Q: The target is a DUF4258 domain-containing protein from Chloroflexota: MSANLVITDHARQRMARRNVSKQQLSFILEHGEETHCAGARLVHLRRKDIPEPLRRVDKFARLEGVTVVLSSDSPTVMTVWRNRRHGLRRIRDKPRYSC

The starting nanobody, numbered sequentially like the target: QVQLVEYGGGSVQAGGYLRLSCVASGSTSILGAMGWYRQAPGKERELVASIYSYGLAKYADSVKGRFTISRDNAKNTVYLQMNSLKPEDTAVYYCAAKRFNRREFAYWGQGTQVTVSS

Folding the sequences together gives this model.
């Protein structure tokens, strides 16, 4: 359950800077696409991953393009990454997602 | 492995109420949505209510306004408050859960009987 999810100090700082709450983190983990890359688990939220009724809800819609990095061997959130809005299309083509 | 155990089933007269609970144990950190399905004799199992890890709930039309789902992530428990019960609500109620970023409910409890008599 997400209550057992460990969030590193680094990840907490990144969430604060990007205005991502614990609720929004859970949203990304619930709906995002997971890939296993370079010893980490990456969960990336695409627009099509957002349930259609929620695409109009700013709190969730603005999470498009956010990536949560999890440890490969534990329920630990290592960091959170967000591309700038004008570069969102290129996130899916970045080399670190092509494992 | 994840195990789900239901509590709170029983018999009640129409118009009454019951509260079901489902406790998850095992590898619970991977769980996303949790919910309740029900199955009456001779019928297919149907979704009653589900709730995402982030707290948003969904309900079958037949129970909207009467049933409320909630979850306590710290206790790995999901609840179903069932008010204004009708004989049509009689069924075995199953707790179900799925992993993060999976579409199918993969974990199921053994079920608890709810009987609503007129």
């Amino acid at each position: 359950m997400s209550a057992n999810l460990v969030i590193t100090d680094h990840a907490r700082q990144r969430m604060a800077r990007r205005n991502v709450s614990k609720q929004q983190l859970s949203f990304i983990l619930e709906h995002g696409e997971e890939t296993h890359c370079a010893g980490a688990r990456l969960v990336h939220l695409r627009r099509k991953d957002i349930p259609e009724p929620l695409r109009r809800v700013d709190k969730f819609a603005r999470l498009e393009g956010v990536t949560v990095v999890l440890s490969s061997d534990s329920p630990t959130v290592m960091t959170v990454w967000r591309n700038r809005r004008h570069g969102l299309r290129r996130i899916r083509d970045k080399p670190r997602y092509s494992c | 492995q994840v195990q789900l155990v239901e509590y709170g089933g029983g018999s009640v007269q129409a118009g009454g109420y019951l509260r079901l609970s489902c406790v998850a144990s095992g590898s619970t950190s991977i769980l996303g949505a949790m919910g309740w399905y029900r199955q009456a004799p001779g019928k297919e199992r149907e979704l009653v209510a589900s709730i995402y890890s982030y707290g948003l709930a969904k309900y079958a039309d037949s129970v909207k306004g009467r049933f409320t789902i909630s979850r306590d992530n710290a206790k790995n428990t999901v609840y179903l408050q069932m008010n204004s019960l009708k004989p049509e609500d009689t069924a075995v109620y199953y707790c179900a859960a799925k992993r993060f970023n999976r579409r199918e409910f993969a974990y199921w409890g053994q079920g608890t009987q709810v009987t609503v008599s007129s």

A: All structures and binding outcomes here come from computation, with no experimental measurement behind them.

Q: Is A33->K + Y52->G predicted to bind better or worse than the starting nanobody, our first parent?

A: Far worse. In the parent, A33 in CDR1 hydrogen-bonds through its backbone to target E30, and Y52 in CDR2 rests against target E30 and H31. The mutant has no reliable pose. Losing the ring or adding lysine's bulk could be responsible.

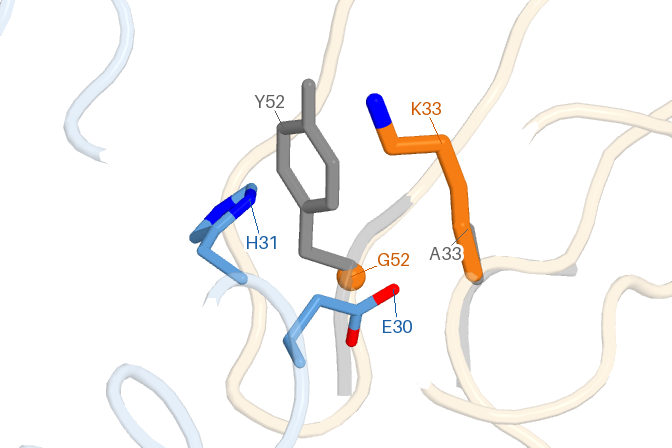
A33->K + Y52->G on the parent's pose near target E30 and H31, with old side chains gray, new ones orange and target residues blue. Only one of the repeated predictions is pictured each time, with dashes for its possible hydrogen bonds; a bond that most other predictions lack is treated as absent in the text.

Q: Consider L31->G + Y54->F. Does it raise, lower or preserve predicted binding?

A: It lowers it sharply, leaving the placement uncertain. The binder's L31 only grazes target M1, but its Y54 lies against target Q23, S26, F27, E30, H31 and F60. Phenylalanine lacks the hydroxyl for Y54's hydrogen bond to target H31, though glycine might also loosen CDR1.

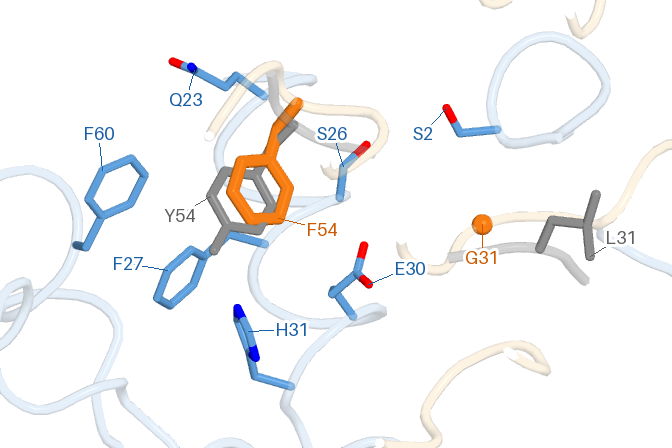
L31->G + Y54->F on the parent's pose, with target Q23, F27, H31 and F60.

Q: Does N101->H improve predicted binding, or is it a liability?

A: Neither; it's about neutral, so the parent stays. Like asparagine, histidine at this CDR3 position hydrogen-bonds to target E34 and pairs backbones with target E30. It adds contact with target G32, while the binder's S29 loses target P75, perhaps an even trade.

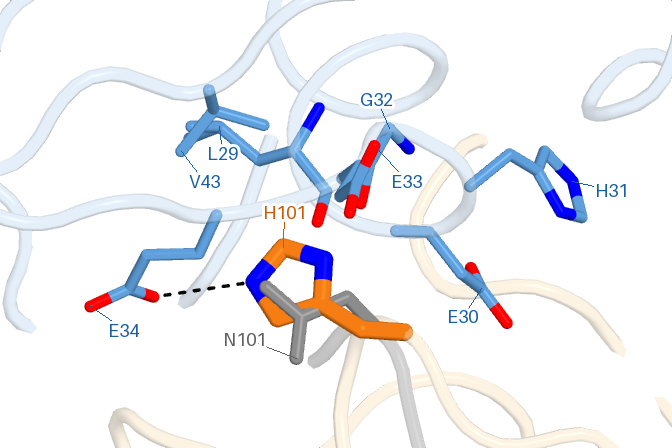
N101->H with target E30, G32 and E34.

Q: Does Y54->P give better predicted affinity than the parent has?

A: No, much poorer, and no convincing pose emerges. Proline removes the broad ring contact and the hydrogen bond to target H31, and it constrains the backbone that bonded to target Q23. Tyrosine here looks like an anchor.

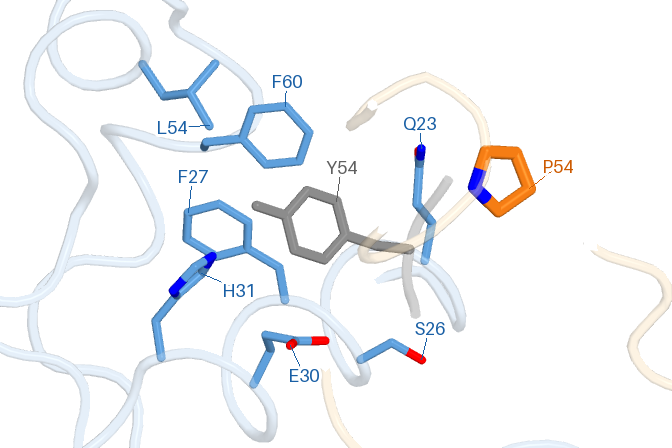
Y54->P on the parent's pose, with target Q23, F27, H31 and F60.

Q: If I ordered G32->H + N101->Y, should I expect better or worse binding?

A: Worse; predicted binding drops and the nanobody docks differently. Binder position 32, which had brushed target E30, now meets S26. Y101 trades the bonds to target E30 and E34 for packing against L5, I7, K22 and L25. Either change could drive the move.

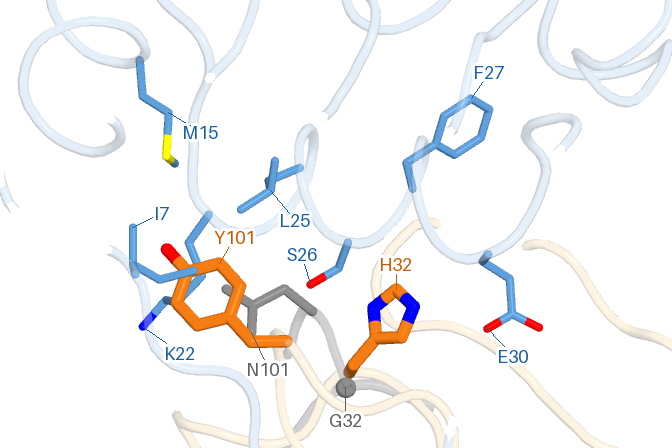
G32->H + N101->Y, with the parent overlaid on the new pose near target I7, K22, L25 and S26.

Q: What does Y52->N do to predicted binding?

A: It lowers it greatly, with no dependable pose. Asparagine can hydrogen-bond, but it probably cannot cover target E30 and H31 as the tyrosine ring does.

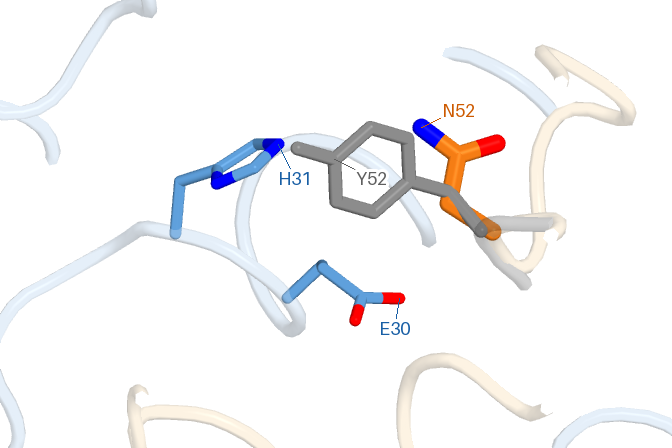
Y52->N on the parent's pose, with target E30 and H31.

Q: Is G32->P predicted to be an improvement or a liability?

A: A serious liability. The pose changes, and a faint contact with target E30 becomes a faint one with S26. That explains little, but since histidine also accompanied a new pose, CDR1 may need glycine's small size or flexibility here.

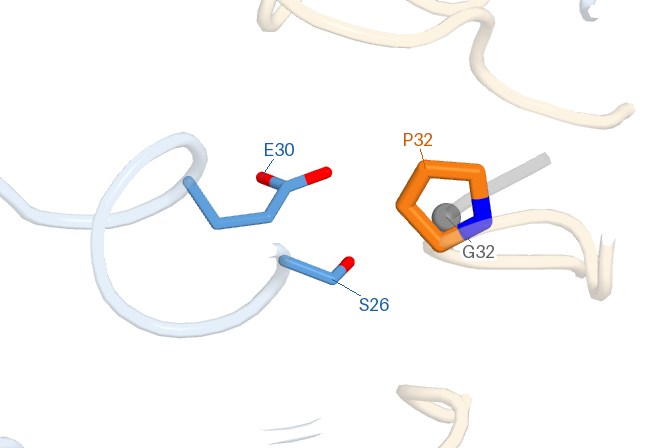
G32->P, with the parent overlaid on the new pose near target S26 and E30.

Q: Does S53->K give better predicted affinity?

A: No, far poorer, and the complex is left unresolved. The binder's S53 hydrogen-bonds to target E30 through both backbone and side chain. Lysine might seem to suit a glutamate, but it is probably too long for this close fit.

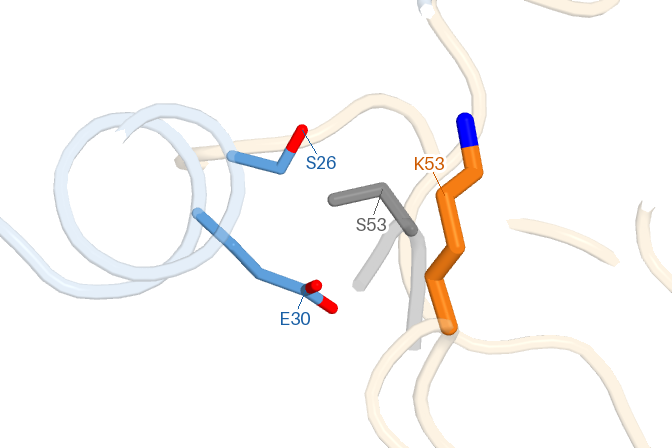
S53->K with target S26 and E30.

Q: Is N101->R predicted to bind better or worse than the parent?

A: Better, and it becomes the parent. Arginine keeps the backbone pairing with target E30 and turns the hydrogen bond to E34 into a salt bridge. It also bonds to the backbone of target L29 and packs against L29, G32, E34 and V43. These gains apparently outweigh the like charge of target R41 nearby. The binder's framework N73 also gains a backbone bond to target N4.

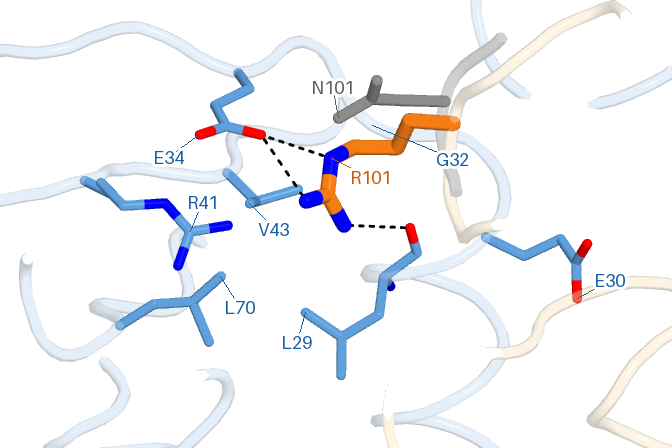
N101->R with target L29, E30, E34, R41 and V43.

Q: Consider Y54->F + F100->L. Does it raise, lower or preserve predicted binding?

A: It lowers it steeply, and no pose is trustworthy. The binder again loses the hydroxyl facing target H31, along with the CDR3 ring that lies against target L5, L29 and E30. Both mutants with F54 fare badly, which suggests the hydroxyl matters, but neither isolates it.

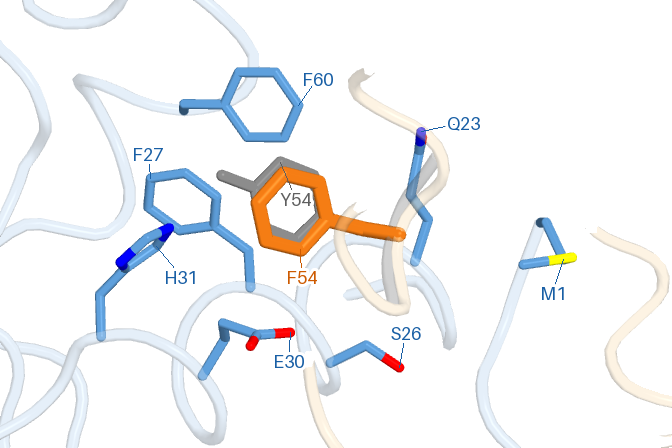
Y54->F on the parent's pose, with target Q23, F27, H31 and F60.

Q: Does Y54->Q + R101->Y help or hurt predicted binding?

A: It hurts badly, and the pose shifts. Glutamine still hydrogen-bonds to target H31 but packs only against target F27 and L54. Y101 settles against target L5, L29 and P75, giving up the E34 salt bridge. Both main contact patches are disturbed, so the blame cannot be divided.

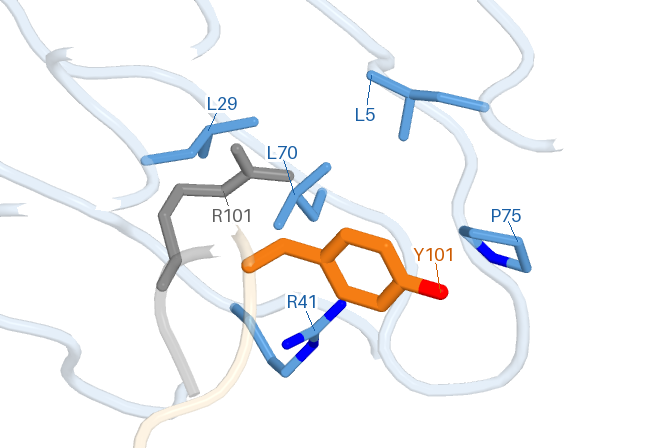
R101->Y, with the parent overlaid on the new pose near target L5, L29, R41 and P75.

Q: Does G55->Y give better predicted affinity?

A: No, much poorer, with no credible pose. The binder's G55 hardly reaches target M1, so lost contacts don't explain this. A bulky residue may crowd the interface or distort the CDR2 turn carrying Y54.

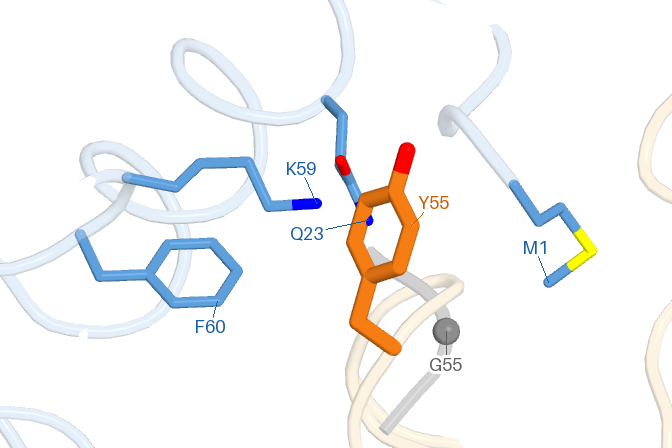
G55->Y on the parent's pose, with target M1, Q23, K59 and F60.

Q: Should I expect S29->N to bind better or worse?

A: Neither; the prediction is about the same, and the parent is kept. Serine in CDR1 skims target N4 and P75, while asparagine sits more firmly against P75. This edge of the interface seems to tolerate either small polar residue.

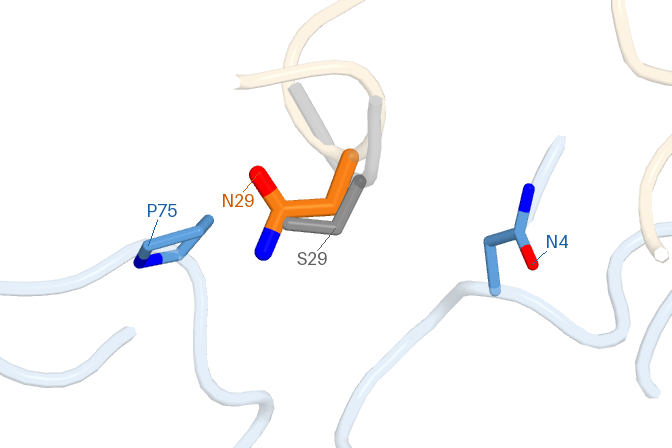
S29->N with target N4 and P75.

Q: Does R101->K raise, lower or preserve predicted binding?

A: It lowers it. Lysine keeps the backbone pairing with target E30 but turns to form salt bridges with target E33 and D49, close to the positive R46. The E34 bridge and the packing on target L29 and V43 disappear. Charge alone evidently falls short; arginine's reach and flat, multiply bonding tip probably matter.

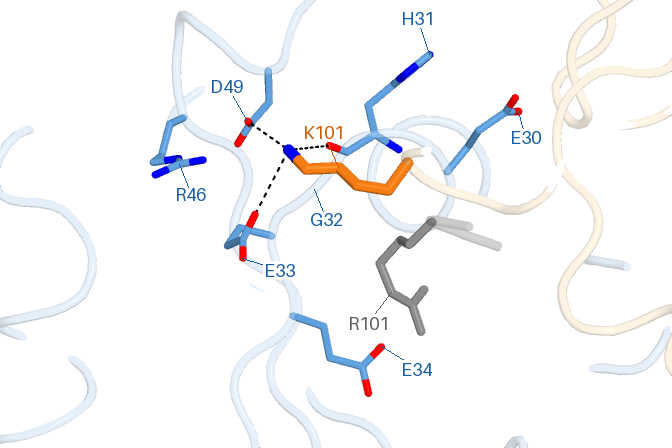
R101->K with target E30, E33, E34, R46 and D49.

Q: Is K98->R + R103->K a predicted improvement or a liability?

A: An improvement, and both changes pass into the parent. In CDR3, K98 had no stable target contact, whereas R98 forms a salt bridge with target E30. The binder's F100 gains target S26, although R101 loses its backbone pairing with E30. Position 103 makes no lasting contact either way, so R98 is the likelier cause, though it is not tested alone.

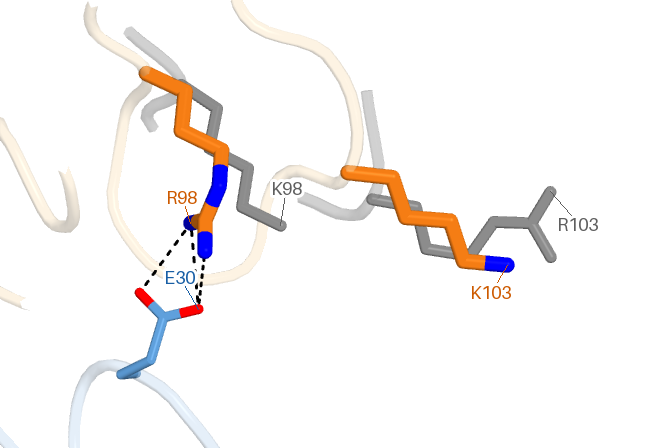
K98->R + R103->K with target E30.

Q: Does R98->M + F100->Y give better predicted affinity?

A: No, far poorer. Uncharged methionine loses the salt bridge to target E30, and Y100 keeps target L29 and E30 but loses L5 and S26. The binder's R101 also packs less. Its A33 and S53 regain hydrogen bonds to E30, apparently too little to compensate. Either change, or both, could account for the drop.

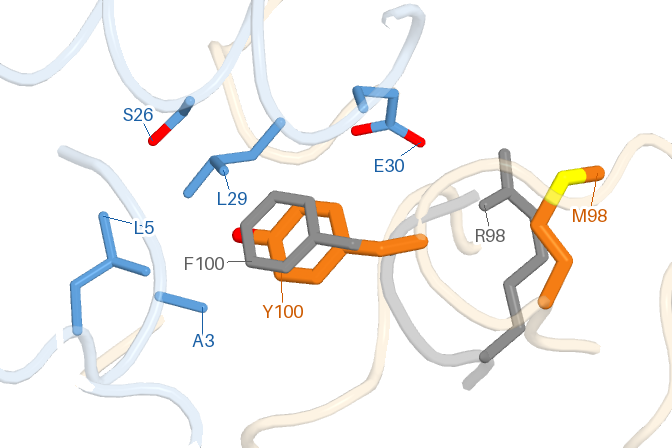
R98->M + F100->Y with target L5, S26, L29 and E30.

Q: Is Y54->D + R101->Y predicted to bind better or worse than the parent?

A: Far worse, with no well-defined pose. Aspartate replaces the ring lying against target F27 and F60 with a small negative group, possibly repelled by target E30. Tyrosine cannot keep R101's salt bridge to target E34. The two effects cannot be separated.

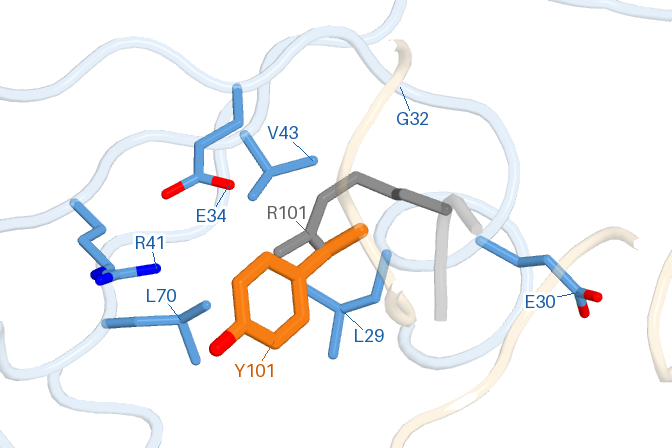
R101->Y with target L29, E34, R41 and V43.

Q: Which design comes out best overall?

A: The one carrying K98->R + N101->R + R103->K. It is predicted to bind far better than the start, with a confidently modelled interface: QVQLVEYGGGSVQAGGYLRLSCVASGSTSILGAMGWYRQAPGKERELVASIYSYGLAKYADSVKGRFTISRDNAKNTVYLQMNSLKPEDTAVYYCAARRFRRKEFAYWGQGTQVTVSS

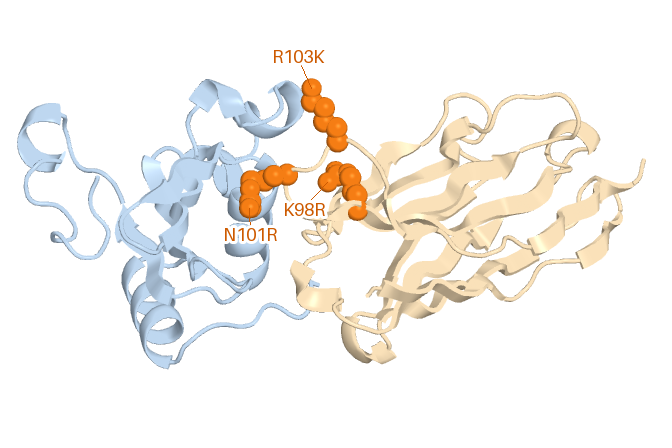
The final complex, with the target pale blue, the binder pale orange and side chains that differ from the start as orange spheres.

Q: What does this target want from a binder?

A: The predictions favor gripping the target helix around E30 with aromatic and arginine side chains. In CDR2, they favor tyrosine at 52, against target E30 and H31, and at 54, spanning Q23, F27 and F60 while hydrogen-bonding to H31. In CDR3, they favor arginine at 101 for target E34, L29 and V43. Arginine at 98 for target E30 and phenylalanine at 100 for target L5 and L29 also look favorable, though that evidence comes from paired changes. The binder's framework N73 and N76 add hydrogen bonds to the target's N-terminus.

The predictions argue against shrinking either tyrosine, replacing the binder's G32, or putting large residues at its positions 53 and 55. They also warn against treating lysine as equivalent to arginine at 101, where shape seems to count alongside charge.